# Minibinder mutations against bacterial 3-deoxy-D-manno-octulosonate 8-phosphate phosphatase

Target sequence: MGIDKLSDASGFEKIKLLVMDCDGVLTDGRLFFTVSGETIKVFNVRDGQGLVMWHAAGGISAIISGRDSGGIIEKRAEELGIEHVRTNSMDKAADLRRILTASGLKAEETAYMGDDVGDIAVLDLVGLPIAVADAAEEILPHCSIVTNAAGGEGAVREVIDKLLAAKNKSDQ

Starting binder: RSRRPIQNLDDPADLAELRAYVARGRRDVMLPDPEDLPFRVLTAPDGGPEVVPAEEAEAVAERLRRAA

Predicted starting complex, target first:
């Protein structure tokens, strides 16, 4: 099975948990430092609104990041109601399994959005593995869907719109 | 393809790039805790963030207050 453009994709109706990498998915992947460490991340407003809408519809979300970003990721998650946050992850697949255990959800009910090779183990684990438009080419064989928007440019919002649309159809 | 450039905000050129990026609109920014930084984040008249060098911050803040 090849990779699909988001507009042609299916499999959203079974998803209860949206899990995202932070850098390169919620952001464009740029890292901003001073001598004090990482001091700012730049997020997309529409992704944020989308996550609030997802949660209001009963959806659950999570962030798994390989970086310790000085509390930035935790503050953003708290602001948006993202339930599970794993930072400084040395093994993203293990962290996903911990989230699944804590939430009582299945890998088959999980979508994961990634952008680089550190995401492959998680992409191989979940029911709906998704690459952002500007993801590293190496992850594409591990994904069933690619977004139209790049990381930090609304890719998360695109996926959420499909998730919400699928919920509306299943209610009919 | 790697898309993860590292920017040094103590360098004025890199700070200018961040400032331009945020000014494109539809951005939301998050900082860890207040601290003595080479920049400030102010609220523009449209409600969005505006990143300014620390040395400009008082003047820009005053201008934005009058515009609000």

All structures and effects on binding here are computed predictions, not measurements.

## R3A/L18K

In this binder, R3A/L18K is predicted to reduce binding sharply, and the model cannot place the variant reliably. The binder's Arg3 only grazes the target, whereas its helical Leu18 rests against target Phe32 and Ile40. A charge on that greasy patch is the likelier problem, though the mutations are not tested separately.

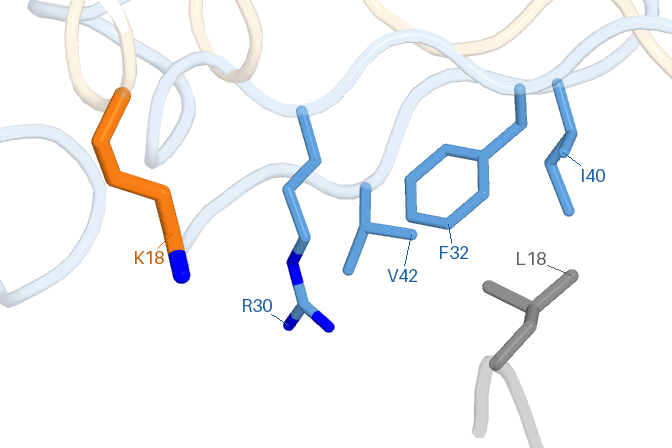
L18K overlaid on the earlier design's pose near target Phe32 and Ile40, with the old side chain gray, the new one orange and target residues blue. Only one of the repeated predictions is pictured each time, with dashes for its possible hydrogen bonds; the description keeps to bonds found in a majority of the models.

## D33E

The thing to know about D33E is that it leaves the predicted interaction about where it was. The binder's loop residue Asp33 just brushes target Lys75, and the longer glutamate finds no lasting partner. The starting design remains the incumbent.

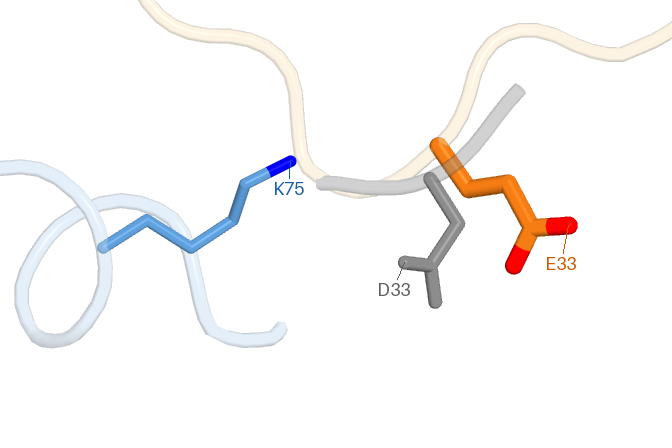
D33E beside target Lys75.

## D28E/P38R

As long as D28E/P38R is included, the binder is expected to track the incumbent closely, so neither mutation is kept. Like the aspartate it replaces, binder Glu28 forms a backbone hydrogen bond with target Phe43 and a salt bridge with Arg76, suggesting that either acid can serve. Binder position 38 touches target Thr34 as proline or arginine.

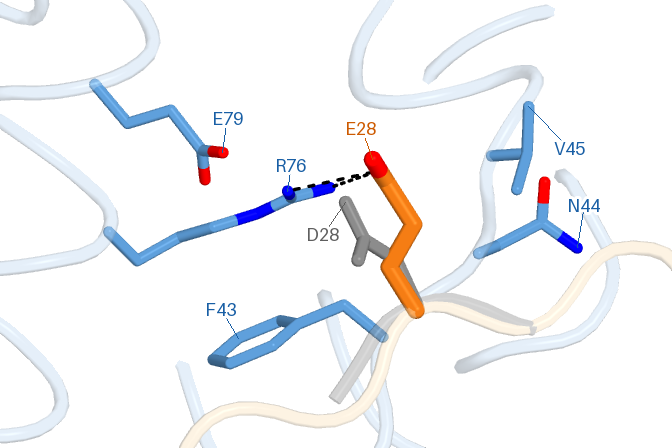
D28E with target Phe43, Val45, Arg76 and Glu79.

## L9E/L31M

Once L9E/L31M is in the sequence, predicted affinity is much lower, and no dependable bound arrangement emerges. In the incumbent, binder Leu9 lies against target Phe32 and Phe33, and binder Leu31 against target Ile40. A carboxylate beside aromatic rings looks costly, but the methionine could contribute too.

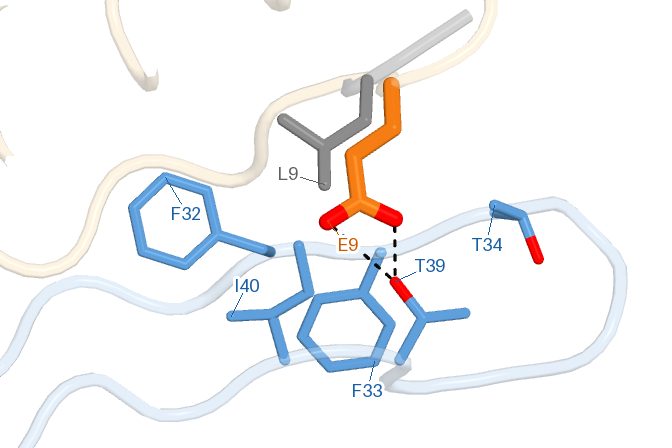
L9E near target Phe32 and Phe33.

## R27Y

In this binder, R27Y boosts predicted binding, and the variant becomes the incumbent. Arg27, on the binder's second strand, touched target Val42, hydrogen-bonded to the Gly152 backbone and formed a salt bridge with Glu153. Tyrosine lies against target Val42, Phe43 and Glu153 and hydrogen-bonds to that glutamate. The ring probably gains more from covering nonpolar surface than it loses in charge pairing.

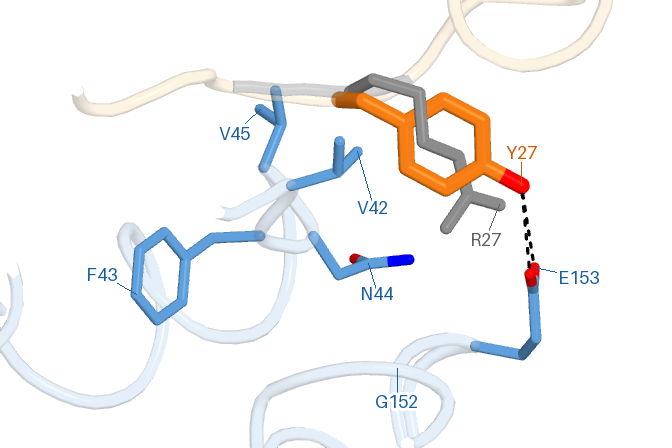
R27Y among target Val42, Phe43, Gly152 and Glu153.

## Q7L/M30I

The thing to know about Q7L/M30I is that it strengthens the modelled interaction, so both mutations carry forward. On the binder's first strand, Leu7 keeps glutamine's backbone hydrogen bonds to target Leu31 and Phe33 and its contact with Phe32, and also reaches Arg30. Binder Ile30 has the same target neighbors as methionine: Phe43, Ile72, Lys75 and Arg76.

Extra hydrophobic contact from leucine could explain the gain, as could isoleucine's preference for strands. This variant cannot distinguish them.

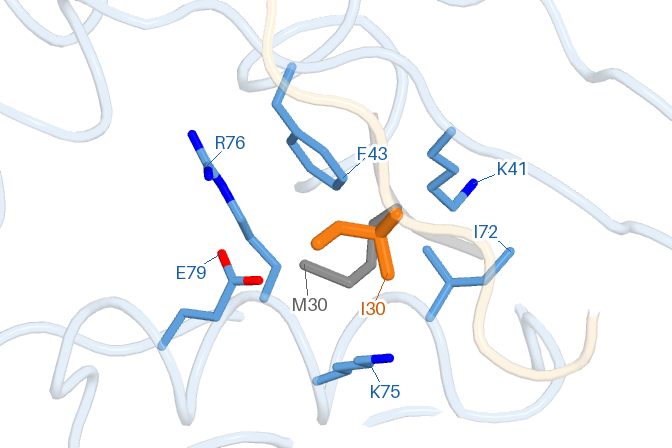
M30I with target Phe43, Ile72, Lys75 and Arg76.

## P5Y/Y21F

As long as P5Y/Y21F is included, the binder is predicted to outbind the incumbent, which it now replaces. Binder Tyr5 preserves proline's contact with target Arg30 and its backbone hydrogen bond to target Leu31. In the binder's helix, Phe21 gives up tyrosine's hydrogen bond to target Asp28 but stays against Arg30, Phe32 and Val42.

The hydroxyl appears dispensable, and tyrosine may suit the first strand better than proline. Neither mutation can be credited alone.

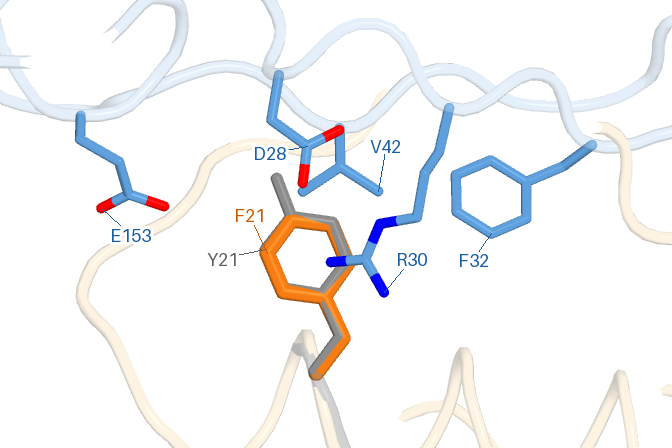
Y21F with target Asp28, Arg30, Phe32 and Val42.

## V22L/D33P

Once V22L/D33P is in the sequence, computed affinity falls steeply. Binder position 22 touches target Val42 with either side chain, and binder position 33 has no stable partner before or after. The binder's Phe21 does lose contact with target Phe32 and Val42, but either mutation might be responsible.

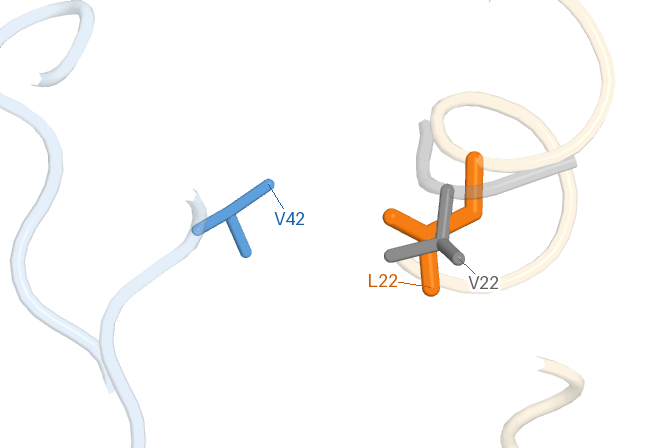
V22L next to target Val42.

## L31Q

In this binder, L31Q is predicted to reduce binding greatly. The binder's loop residue Leu31 sits against target Thr39 and Ile40. Glutamine keeps Ile40 and makes a backbone hydrogen bond to target Lys75, but loses Thr39, while binder Val29 slips off target Val42. A polar amide seems a poor substitute for leucine on this surface.

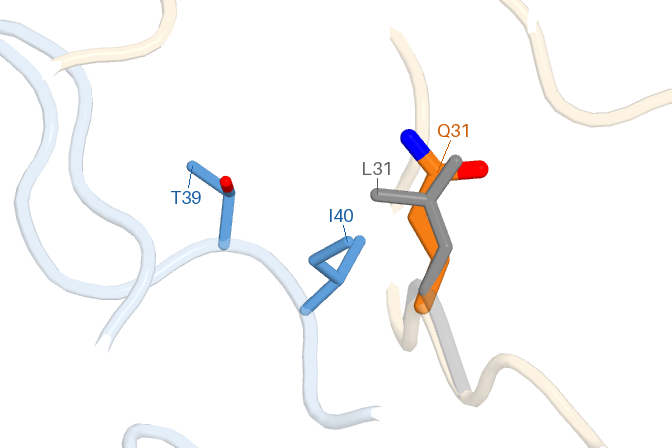
L31Q by target Thr39 and Ile40.

## D33P

The thing to know about D33P is that, even alone, it severely weakens the predicted interaction. Binder Asp33 has no persistent target contact, and proline merely skims target Gly70, so direct contacts explain little. Since glutamate was tolerated, proline's backbone restriction may be distorting the loop. Consistent with that, binder Leu31 loses target Thr39. This mutation could also account for the V22L/D33P result.

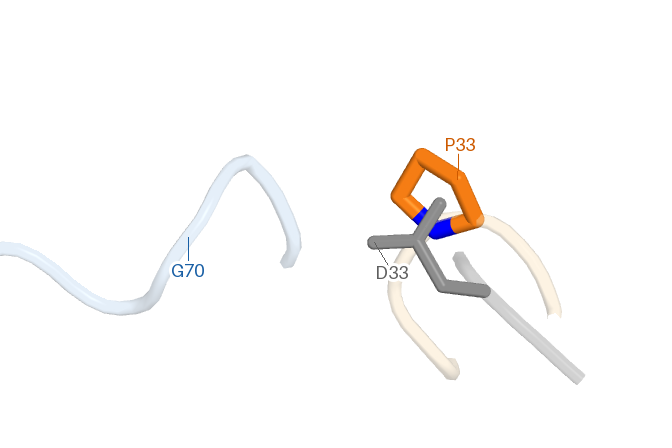
D33P near target Gly70.

## Y5D/L31Q

As long as Y5D/L31Q is included, the binder is expected to fall far short of the incumbent. Binder Asp5 retains the backbone bond to target Leu31 but loses tyrosine's contact with Arg30, and no salt bridge replaces it. Binder Gln31 again loses target Thr39. L31Q is very damaging by itself, so the cost of Y5D is unclear.

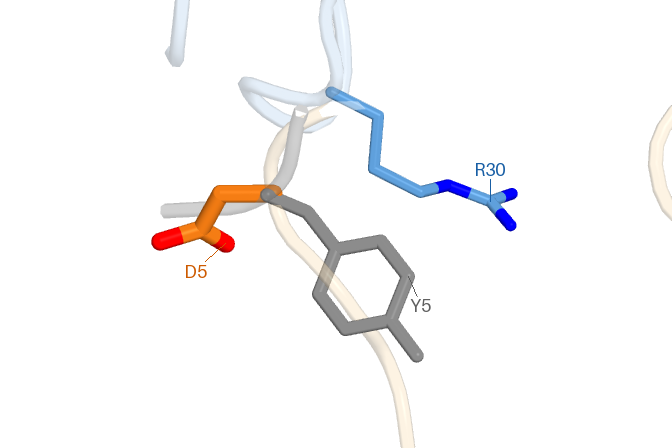
Y5D beside target Arg30.

## I30V/P32V

Once I30V/P32V is in the sequence, predicted affinity is essentially unchanged, and the incumbent stays. Binder Val30 reaches the same target residues as isoleucine. Binder Val32 keeps proline's contact with target Ile72 and adds a backbone hydrogen bond to Thr39. These hydrophobic swaps appear tolerated together, though a gain from one could mask a loss from the other.

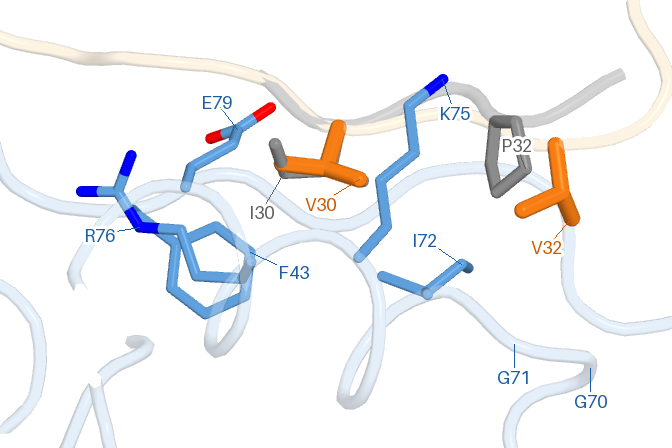
I30V/P32V with target Phe43, Ile72, Lys75 and Arg76.

## L31W/L37A

In this binder, L31W/L37A cuts predicted binding drastically. Both binder leucines lean on target Thr39. Trp31 keeps only target Ile40, and Ala37 makes no lasting contact. Tryptophan may be too bulky and alanine too short, but their shares of the loss are unknown.

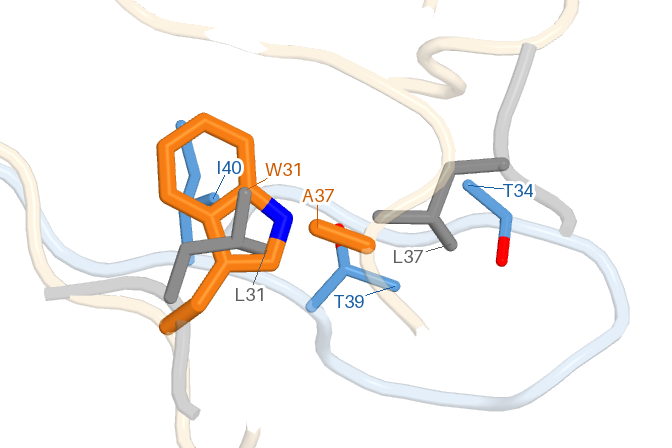
L31W/L37A around target Thr34, Thr39 and Ile40.

## F21L/L31F

The thing to know about F21L/L31F is that it weakens the computed interaction. Binder Leu21 still meets target Arg30, Phe32 and Val42, although without an aromatic face. Binder Phe31, like glutamine earlier, keeps target Ile40 and makes a backbone bond to Lys75 while losing Thr39. Shape may matter as well as hydrophobicity at either position.

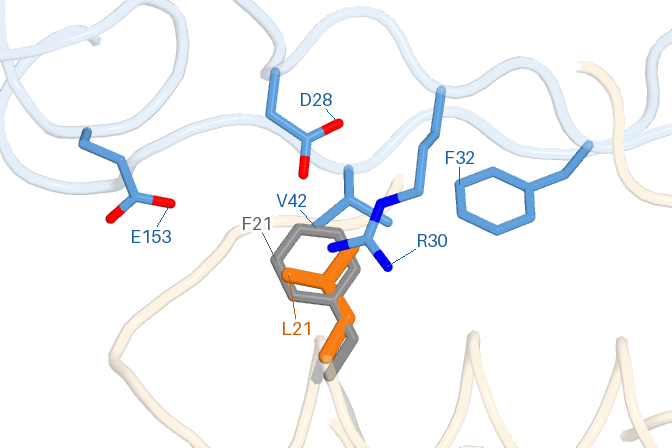
F21L with target Arg30, Phe32 and Val42.

## F39L

As long as F39L is included, the binder is predicted to underperform the incumbent. Phe39, on the binder's third strand, contacts target Thr39 and Ile40. Leucine keeps Ile40 but trades Thr39 for Thr34. Farther away, binder Leu7, Leu9 and Phe21 lose target Arg30, Phe33 and Phe32, respectively, so the larger ring may help seat the whole interface.

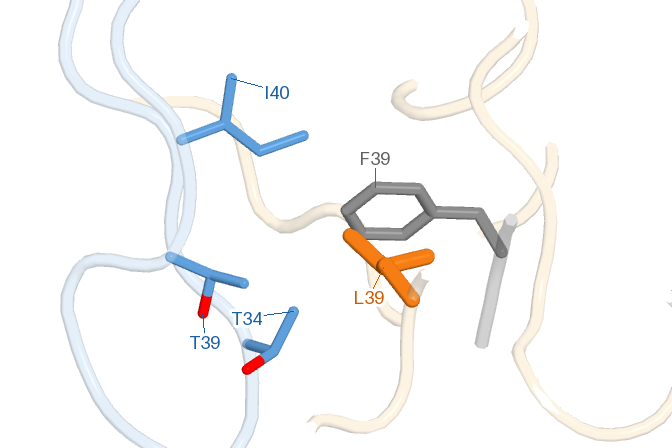
F39L among target Thr34, Thr39 and Ile40.

## I30V/L37Y

Once I30V/L37Y is in the sequence, modelled affinity is far lower. Binder Val30 no longer reaches target Arg76. Binder Tyr37 touches target Thr39 as leucine did, but binder Leu31 loses that contact. Because I30V was tolerated alongside P32V, crowding by tyrosine is the stronger suspect, though unproven.

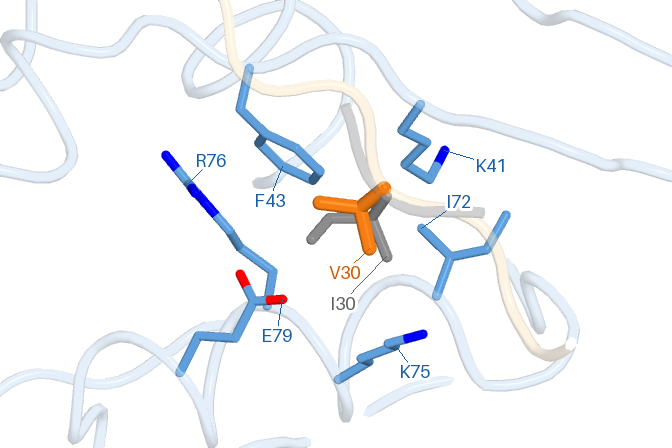
I30V with target Phe43, Ile72, Lys75 and Arg76.

## R26Q/L37A

In this binder, R26Q/L37A lowers predicted binding. In the loop before the binder's second strand, Gln26 keeps the backbone hydrogen bond to target Val45 and removes arginine's positive charge from beside target Arg46. Binder Ala37 again loses target Thr39, which may outweigh any relief from repulsion. The separate effect of R26Q is unknown.

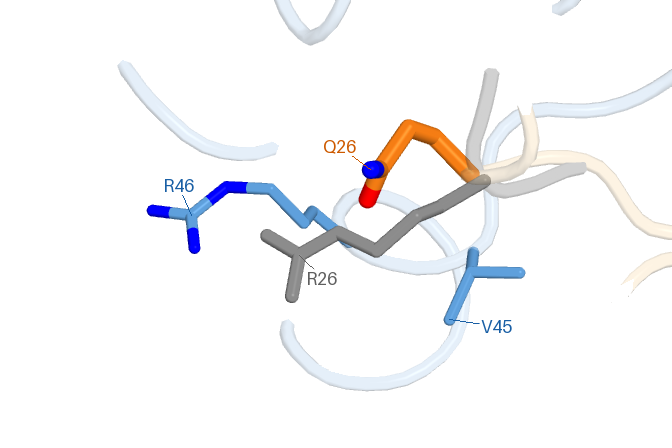
R26Q near target Val45 and Arg46.

## The final design

The best design is the incumbent established by P5Y/Y21F, carrying P5Y/Q7L/Y21F/R27Y/M30I. It is predicted to bind far better than the starting design, with a confidently modelled interface.

Final binder: RSRRYILNLDDPADLAELRAFVARGRYDVILPDPEDLPFRVLTAPDGGPEVVPAEEAEAVAERLRRAA

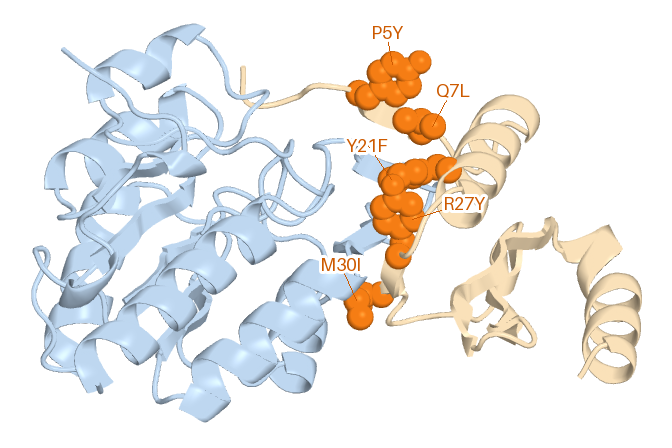
The final complex, with the target pale blue, the binder pale orange and side chains that differ from the start as orange spheres.

## What this target wants from a binder

The predictions favor backbone pairing along two target strands, reinforced by hydrophobic side chains. Binder residues 5, 7 and 9 hydrogen-bond to target Leu31 and Phe33, while binder residues 26, 28 and 30 pair with target Val45, Phe43 and Lys41.

Around target Arg30, Phe32 and Val42, the favored binder set is Tyr5, Leu7, Leu9, Leu18 and Phe21, though these were only varied in paired mutations. The clearest individual gain comes from binder Tyr27, which combines ring contact with a hydrogen bond to target Glu153. Binder position 28 suits an acid facing target Arg76, and position 30 suits a branched hydrophobic residue against target Phe43 and Ile72.

At target Thr39 and Ile40, the predictions favor keeping binder Leu31, Leu37 and Phe39, since every variant that changes one fares worse. They argue against glutamine at binder position 31, leucine at 39 and proline at 33, even though that last position makes no stable target contact. Charges at binder positions 9 and 18 also look risky, on the weaker evidence of paired mutations.